Tuning a minibinder against a ChrR cupin-like protein

The target, a ChrR Cupin-like domain-containing protein from Bacillota (possibly one domain of it): MENDYNDKSMQVIDTNSMQWQEHYSKTAGKMMYKNLLVQDQETGMKVEKICYPRGFITKWHYHNCAHGIYVLEGTLKTHDGCYGPGSFVWFPEKSLAEHGATEEADVVVLFITNKLFDINYVDK

The starting design, a 90-residue minibinder: MTAKEAVELVEKKLGVKFVDVDFLDNEDNYASVMFSFDGSDPPKYKAFIFYDSEDKAWYLYIRKADNPEKGSLYAIMDKNGNDLSEADIR

A model of the two together, with the target as the first chain:
Amino acid sequence: MENDYNDKSMQVIDTNSMQWQEHYSKTAGKMMYKNLLVQDQETGMKVEKICYPRGFITKWHYHNCAHGIYVLEGTLKTHDGCYGPGSFVWFPEKSLAEHGATEEADVVVLFITNKLFDINYVDK
Amino acid sequence: MTAKEAVELVEKKLGVKFVDVDFLDNEDNYASVMFSFDGSDPPKYKAFIFYDSEDKAWYLYIRKADNPEKGSLYAIMDKNGNDLSEADIR
């Protein structure tokens, strides 16, 4: 009988020493910065550290996954309000959202999905 | 078209040699590259080649390597069907 556990090693990442991966967002018209920390092939979930520069807005969109955003630095601006460091925001599967940084400062977040990530913009 | 094919197409259209090619997050629709028009090292430009599913089109965003706040966005074929050229970007 096989054990109910495996021999895979834990992974440790010092995110403060990582170089940002740069991504241009055509929708926002701005660069954004991210580092992938976890991509699990079985569930499709991912965990990313993301920097949205000041003025960056992901326009009205939904995902086919649920996802959470934990604020590390700065203020997360959303359609529902602004949230500072230590805030955790959960977006249910297929909920409409708009979020990003304030006009005044960048925001750094941890972005977590429950399954495969996509993005679907809507006209509002 | 894959991100690899798009990178090869843009490289040929611009007549440059791309370096530091990265196909980011194992996605087939996004890549970053670096280059100089004169082939010099270190590369003076960084570019992002990606597919936009809303427009159903491939785009090229180019900026100087040392200025991430200012760049130019091009469709890989202009609205008149003309190919991108080095002159359009300089």
């Amino acid at each position: 009988m096989e054990n109910d556990y495996n021999d895979k090693s834990m992974q440790v990442i010092d995110t403060n020493s990582m170089q940002w991966q740069e991504h241009y967002s055509k929708t926002a018209g701005k660069m954004m910065y991210k580092n992938l920390l976890v991509q699990d092939q079985e569930t499709g979930m991912k965990v990313e550290k993301i920097c949205y520069p000041r003025g960056f807005i992901t326009k009205w969109h939904y995902h086919n996954c649920a996802h959470g955003i934990y604020v590390l630095e700065g203020t997360l601006k959303t359609h529902d309000g602004c949230y500072g460091p230590g805030s955790f925001v959960w977006f249910p599967e297929k909920s409409l959202a708009e979020h990003g940084a304030t006009e005044e400062a960048d925001v750094v977040v941890l972005f977590i999905t429950n399954k495969l990530f996509d993005i679907n913009y809507v006209d509002k | 078209m894959t991100a690899k094919e798009a990178v090869e197409l843009v490289e040929k259209k611009l007549g440059v040699k791309f370096v530091d090619v990265d196909f980011l997050d194992n996605e087939d629709n996004y890549a970053s590259v670096m280059f100089s028009f004169d082939g010099s090292d270190p590369p003076k430009y960084k570019a992002f080649i990606f597919y936009d599913s809303e427009d159903k089109a491939w785009y090229l965003y180019i900026r100087k390597a040392d200025n991430p706040e200012k760049g130019s966005l091009y469709a890989i074929m202009d609205k008149n069907g003309n190919d991108l050229s080095e002159a359009d970007i300089r």

The site spans target strand residues, including Glu22, His23, Tyr24, Met31 and Lys34, and loop residues such as Lys26 and Tyr121. All structures and outcomes here are computed, with each effect read from a comparison of modelled interfaces, and none is measured. Every round makes swaps in the working design, the best binder so far.

What does p.Phe48His do in round 1? Binder Phe48, on the second strand, rests against target Glu22, Tyr24 and Met31.

Prediction: The swap is expected to enhance affinity and is kept. Histidine still packs on Glu22 and Met31 and adds a hydrogen bond to Glu22. A polar ring probably suits this partly charged patch better than a purely hydrophobic one.

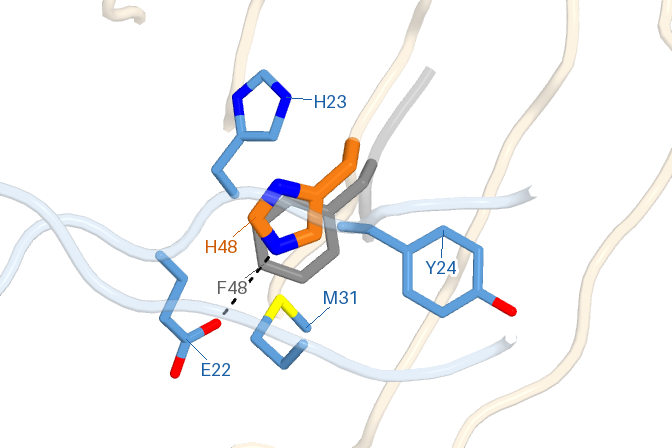
p.Phe48His near target Glu22, Tyr24 and Met31, with the old side chain gray, the new one orange and the target blue. Only one of the repeated predictions is pictured each time, with dashes for its possible hydrogen bonds; the description keeps to bonds found in a majority of the models.

How does p.Asp25Gln + p.Lys46Glu + p.Asp52Glu + p.Tyr61Phe fare in round 2? Binder Asp25 lies near the like-charged target Glu48. Binder Lys46 and Asp52 form salt bridges with target Glu22 and Lys26 respectively, and binder Tyr61 covers target Tyr24 and Met31.

Prediction: Computed binding goes down sharply. Gln25 meets target Leu36 and Phe61 keeps its packing, but Glu52 loses the salt bridge and Glu46 puts negative charge beside Glu22. That repulsion is a plausible cause, though no swap is isolated.

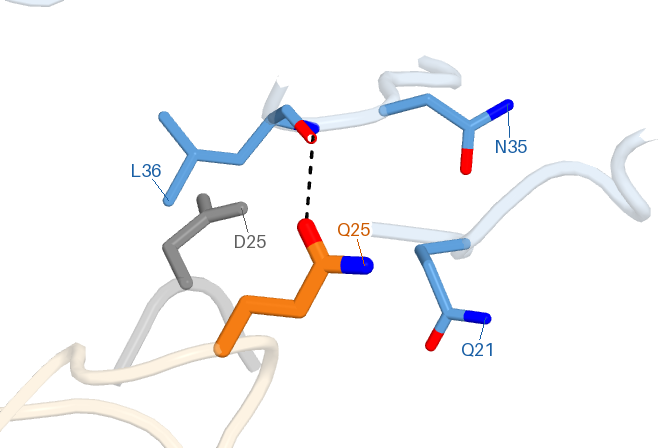
p.Asp25Gln near target Gln21, Asn35 and Leu36, with the old binder laid onto the new pose.

Does p.Asn26Ser matter in round 3? Binder Asn26 sits in a loop with no steady target contact.

Prediction: Computed binding is about the same, so asparagine stays. Serine only grazes target Gln39, and binder Glu54 picks up packing on target Tyr121, apparently to little effect.

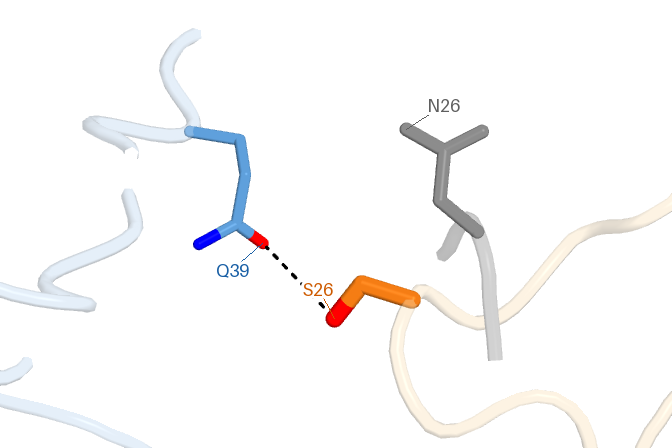
p.Asn26Ser near target Gln39.

What follows from p.Leu24Asp + p.Tyr59Phe + p.Ala75Pro in round 4? Binder Leu24, in a loop, packs on target Gln21. On the strands, binder Tyr59 lies against target Lys26, and Ala75 has no steady contact.

Prediction: This variant is predicted to bind more tightly and becomes the working design. Asp24 forms a salt bridge with target Lys34, Phe59 still packs on Lys26, and Pro75 stays out of contact. The new charge pair may explain the gain, but the swaps came together. Binder His48 loses its hydrogen bond to Glu22, so that bond seems dispensable.

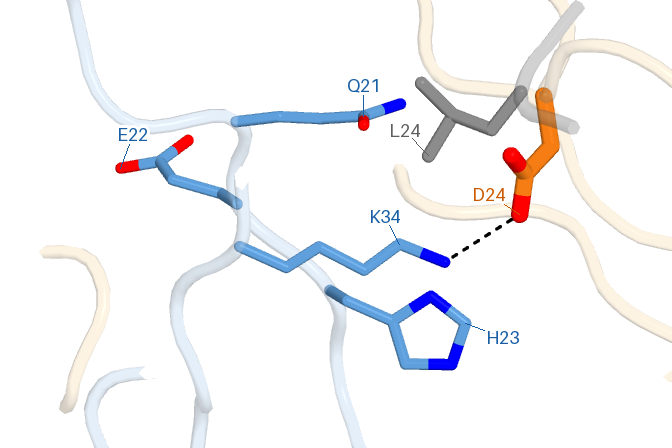
p.Leu24Asp near target Gln21, His23 and Lys34.

Where does p.Asp55Phe + p.Arg63Gln + p.Pro68Tyr + p.Glu69Arg lead in round 5? Binder Asp55 pairs with target Lys26, and binder Arg63 with target Glu22. Binder Pro68 brushes target Glu22, Met31 and Tyr33, while its loop neighbour Glu69 hydrogen-bonds to Tyr33.

Prediction: It comes out far behind in the prediction, with no reliable placement on the target. Neutralizing the partners of Lys26 and Glu22 could contribute, as could remodelling the loop, but there are no new contacts to check.

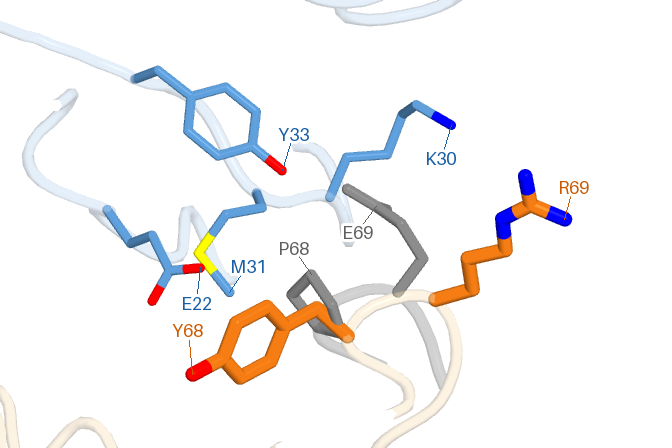
p.Glu69Arg + p.Pro68Tyr laid onto the earlier pose, near target Glu22, Lys30, Met31 and Tyr33.

What about p.Phe59Glu + p.Tyr61Phe + p.Arg63Lys + p.Leu73Tyr in round 6? All are binder strand positions: Phe59 and Leu73 pack on target Lys26, Tyr61 on target Tyr24 and Met31, and Arg63 pairs with target Glu22.

Prediction: A much weaker binder is expected, and its pose is uncertain. Glutamate might look like a good partner for Lys26, but lysine also has a long hydrocarbon stem, which the old ring and leucine may fit better.

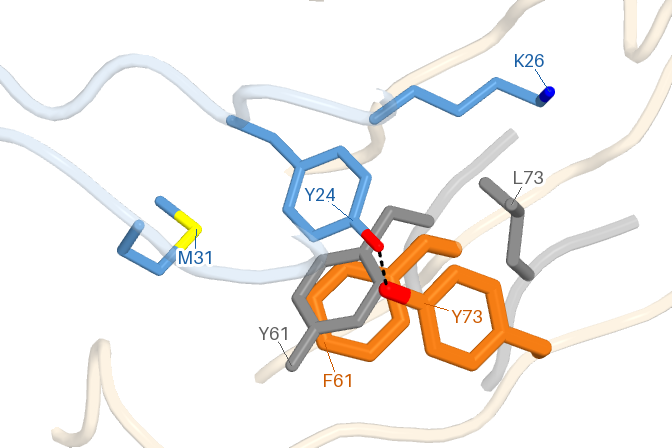
p.Leu73Tyr + p.Tyr61Phe near target Tyr24, Lys26 and Met31.

How does round 7 go with p.Asp25Phe + p.Asn26Thr + p.Tyr30Phe + p.Leu73Gln? Binder Asp25 and Asn26 now touch target Leu36 and Gln39 respectively. Binder Tyr30, on the first strand, packs on target His23 and hydrogen-bonds to the backbone of target Tyr24. Binder Leu73 meets target Lys26.

Prediction: The swaps are expected to reduce affinity greatly, and no dependable pose emerges. Phe30 lacks tyrosine's hydroxyl and Gln73 makes a hydrophobic contact polar, so either could be involved.

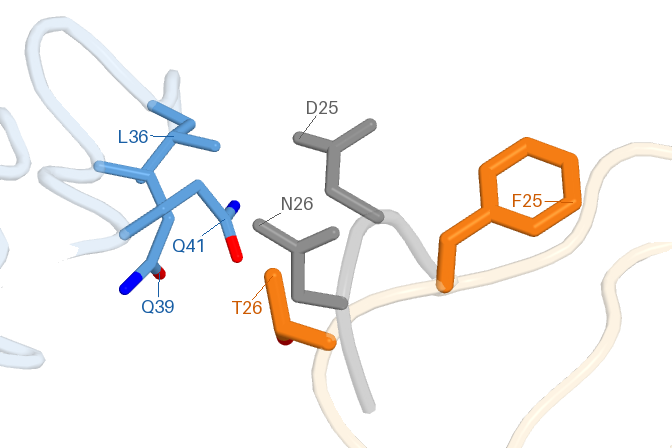
p.Asn26Thr + p.Asp25Phe laid onto the earlier pose, near target Leu36, Gln39 and Gln41.

What does p.Asn26Ser do in round 8, with binder Asn26 now resting on target Gln39?

Prediction: Computed binding holds level, and the swap is set aside. Serine packs on target Leu36 instead, apparently an even trade.

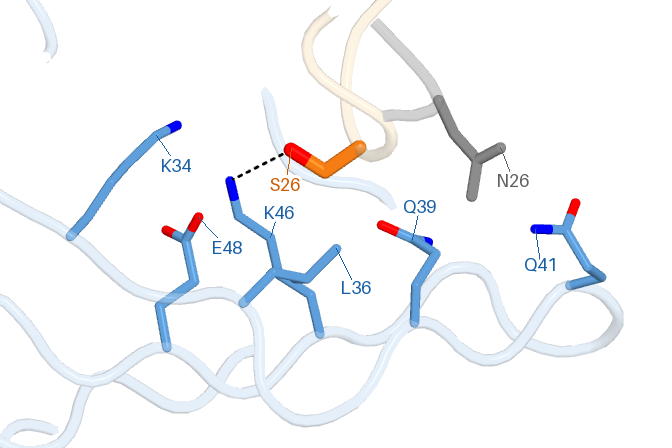
p.Asn26Ser near target Leu36, Gln39 and Lys46.

What comes of p.Asp25Pro + p.Asn26Ser + p.Arg63His + p.Met77Lys in round 9? Binder Asp25 touches target Leu36, binder Asn26 touches target Gln39, and binder Arg63 pairs with target Glu22. Binder Met77 has no steady contact.

Prediction: The variant comes out ahead in the prediction, and all its swaps carry forward. Pro25 and Ser26 pack on Leu36, and Ser26 hydrogen-bonds to the target's Lys46. Binder Glu27 gains a salt bridge with target Lys34, and binder Pro68 settles on Glu22. His63 only skims Glu22 and Met31, and Lys77 makes no steady contact. Proline may shape the loop favorably, since serine alone changed little, but the credit cannot be divided.

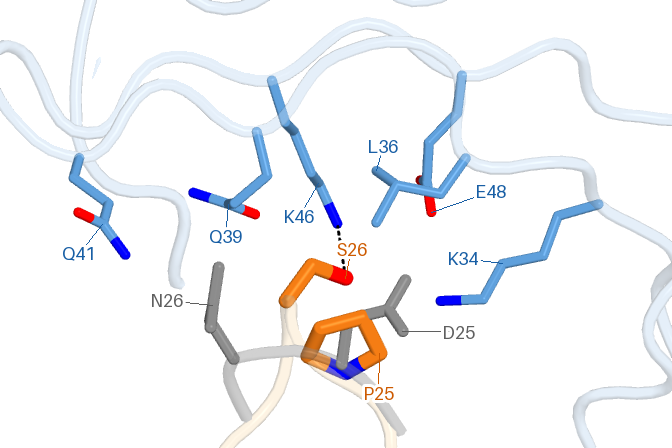
p.Asn26Ser + p.Asp25Pro near target Lys34, Leu36 and Lys46.

Does p.Asp41Glu change anything in round 10? Binder Asp41 is a loop residue without a steady target contact.

Prediction: Expected affinity is essentially unchanged, so aspartate remains. Glutamate carries the same charge and likewise finds no partner.

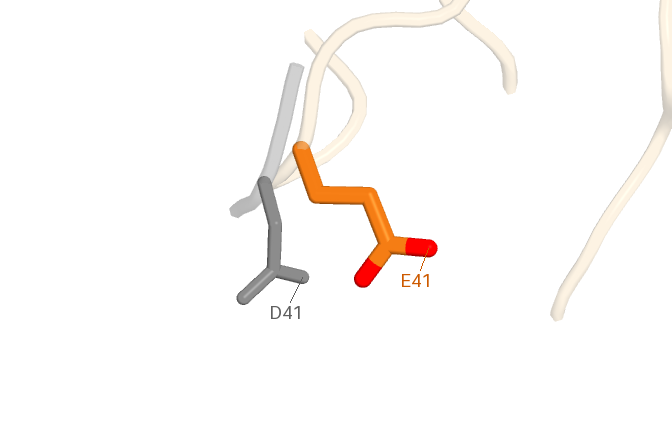
p.Asp41Glu, with no target residue close enough to be drawn.

And p.Ser53Asp in round 11? Binder Ser53, in a loop, lightly touches target Ile119.

Prediction: Computed binding hardly moves, and serine is retained. Aspartate loses that faint contact, which probably contributed little.

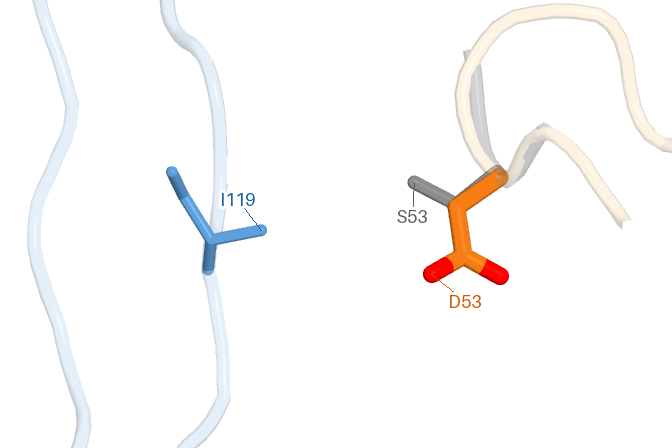
p.Ser53Asp near target Ile119.

What is the effect of p.Glu54Ser in round 12? Binder Glu54, in the same loop, leans on target Tyr121.

Prediction: The variant ties in the prediction and is not adopted. The shorter serine just reaches Tyr121, while binder Glu27 gains packing on target Phe117. Close contact with Tyr121 appears optional.

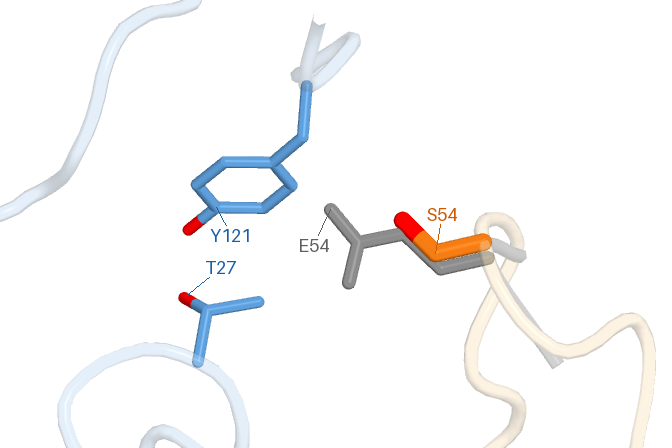
p.Glu54Ser near target Thr27 and Tyr121.

How does p.Tyr30Ile + p.His48Arg + p.Tyr61Phe + p.Leu73Trp fare in round 13? Binder Tyr30 holds target His23 and the Tyr24 backbone. Binder His48 packs on target Glu22, Tyr24 and Met31, binder Tyr61 on the latter two, and binder Leu73 on target Lys26.

Prediction: It is predicted to bind far more weakly, with no trustworthy pose. Isoleucine cannot make a side-chain hydrogen bond, and the larger arginine and tryptophan may crowd the interface, but the cause remains open.

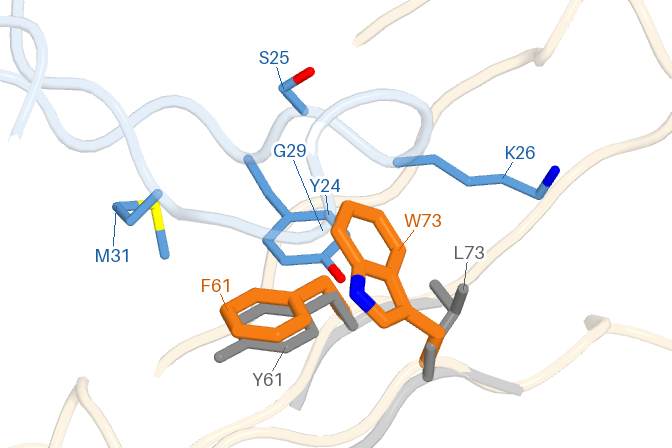
p.Leu73Trp + p.Tyr61Phe laid onto the earlier pose, near target Tyr24, Lys26 and Met31.

What happens with p.Pro25Leu + p.His63Leu + p.Glu69Ala in round 14? Binder Pro25 packs on target Leu36, binder His63 grazes target Glu22 and Met31, and binder Glu69 hydrogen-bonds to target Tyr33.

Prediction: Computed binding goes down steeply. Leu25 only brushes target Leu36 and Gln39, and Leu63 and Ala69 make no steady contact. Binder Glu27 also loses target Lys34, and binder Pro68 loses Glu22, suggesting that both loops sit less snugly.

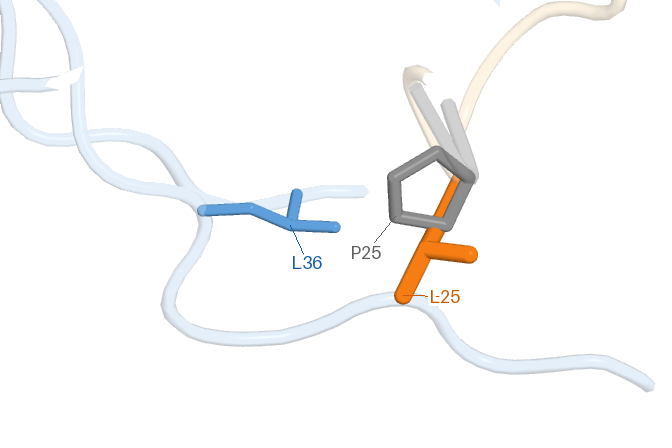
p.Pro25Leu near target Leu36.

Where does round 15 land with p.Glu27Arg + p.Lys46Ser + p.Glu54Asp? Binder Glu27 pairs with target Lys34, the binder's Lys46 pairs with target Glu22, and binder Glu54 packs on target Tyr121.

Prediction: This is expected to be a weaker binder. Arg27 packs on and hydrogen-bonds to target His23, Ser46 scarcely reaches Glu22, and Asp54 skims target Thr27 and Tyr121. Binder His48 and His63 gain hydrogen bonds to Glu22, which apparently do not make up for the lost salt bridges.

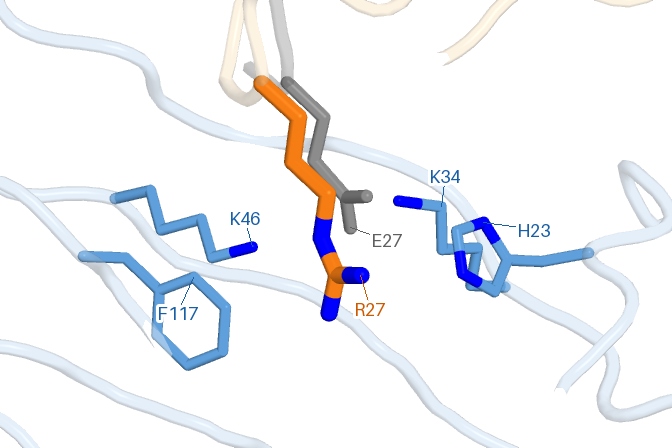
p.Glu27Arg near target His23, Lys34, Lys46 and Phe117.

What does p.Glu27Asp do in round 16? It shortens the binder side chain that pairs with target Lys34.

Prediction: Expected affinity stays about level, so glutamate is kept. Asp27 gives up the salt bridge and grazes target His23. New hydrogen bonds, from binder Asp24 to His23 and binder Ser26 to Lys34, may compensate.

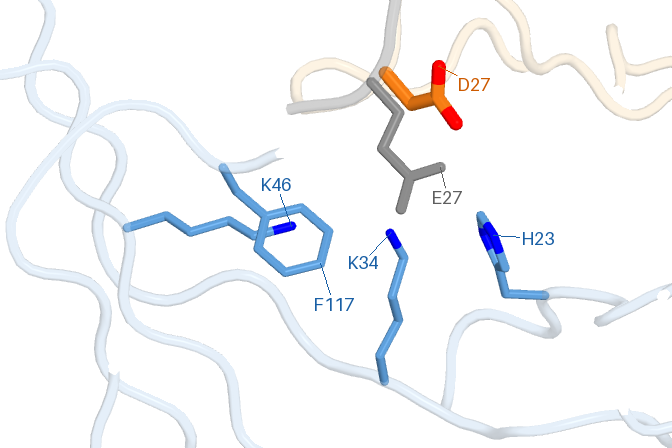
p.Glu27Asp near target His23 and Lys34.

How does p.Asp24Phe + p.Glu27Ala + p.Lys46Glu fare in round 17? Binder Asp24 and Glu27 form salt bridges with target Lys34, as the binder's Lys46 does with target Glu22.

Prediction: The variant falls well behind in the prediction and cannot be placed with confidence. Removing Lys34's acidic partners while reversing the charge opposite Glu22 probably spoils the electrostatic match.

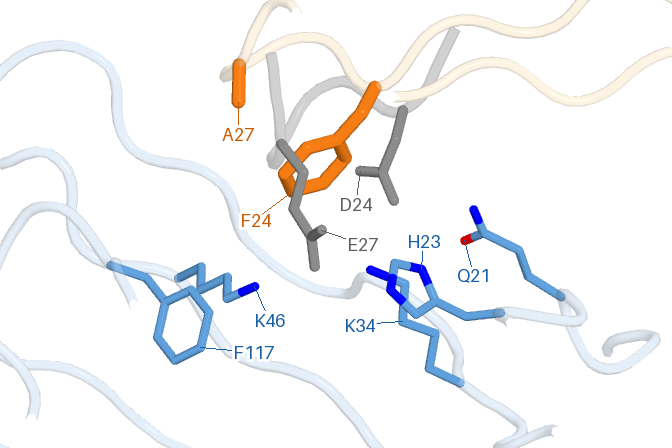
p.Asp24Phe + p.Glu27Ala laid onto the earlier pose, near target Gln21, His23 and Lys34.

What results from p.Tyr30Glu + p.Phe50Tyr + p.Glu69Asn + p.Leu73Thr in round 18? Binder Tyr30 engages target His23 and the Tyr24 backbone, and binder Phe50 packs on target Tyr24 and Lys26. Binder Glu69 bonds to target Tyr33, and binder Leu73 lies on Lys26.

Prediction: A large drop in affinity is expected. Tyr50 keeps its packing, and Glu30 packs on and hydrogen-bonds to His23, but the backbone bond is gone. Asn69 only brushes target Lys30 and Met31, and Thr73 only brushes Tyr24. Binder Glu27, Asp52 and Pro68 lose contacts too, suggesting a general loosening.

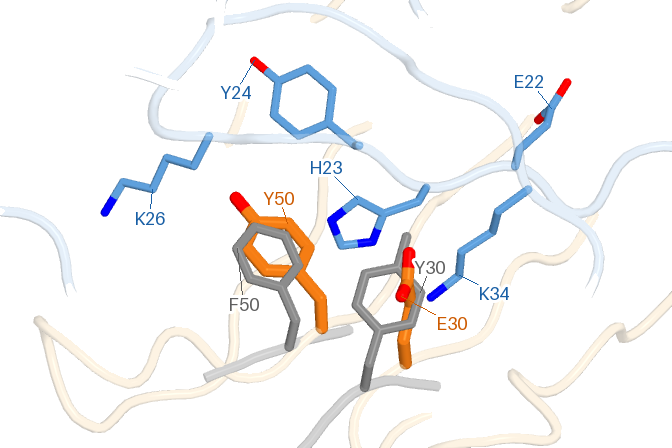
p.Tyr30Glu + p.Phe50Tyr near target His23, Tyr24 and Lys26.

The best design overall is that of round 9, which also carries the swaps of rounds 1 and 4. It has a confidently modelled interface and is predicted to bind far more tightly than the start.

Its sequence: MTAKEAVELVEKKLGVKFVDVDFDPSEDNYASVMFSFDGSDPPKYKAHIFYDSEDKAWFLYIHKADNPEKGSLYPIKDKNGNDLSEADIR

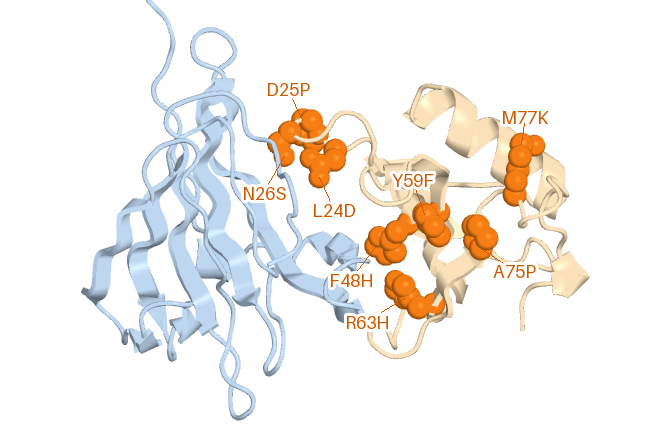
The final complex, target pale blue and binder pale orange, with side chains that differ from the start as orange spheres.

What does this target want from a binder? The predictions favor hydrophobic packing bordered by matched charges. Binder Phe50 and Tyr61 cover target Tyr24, while Phe59 and Leu73 lie along target Lys26, whose charge is met by binder Asp52 and Asp55. Target Glu22 suits histidine at binder position 48, the only gain traced to a single swap, and lysine at 46. Target Lys34 suits acids at binder positions 24 and 27, with compact Pro25 and Ser26 against target Leu36. Binder Tyr30 and Glu69 supply hydrogen bonds to the target's Tyr24 backbone and Tyr33 respectively.

The predictions argue against an acid at binder position 46 and against stripping Lys34 of its acidic partners. Every variant replacing binder Tyr30, Tyr61, Glu69 or Leu73 also comes out far behind in the prediction, though always with other swaps present. Binder positions 41, 53 and 54 tolerate the substitutions tried and look like the safer places to vary.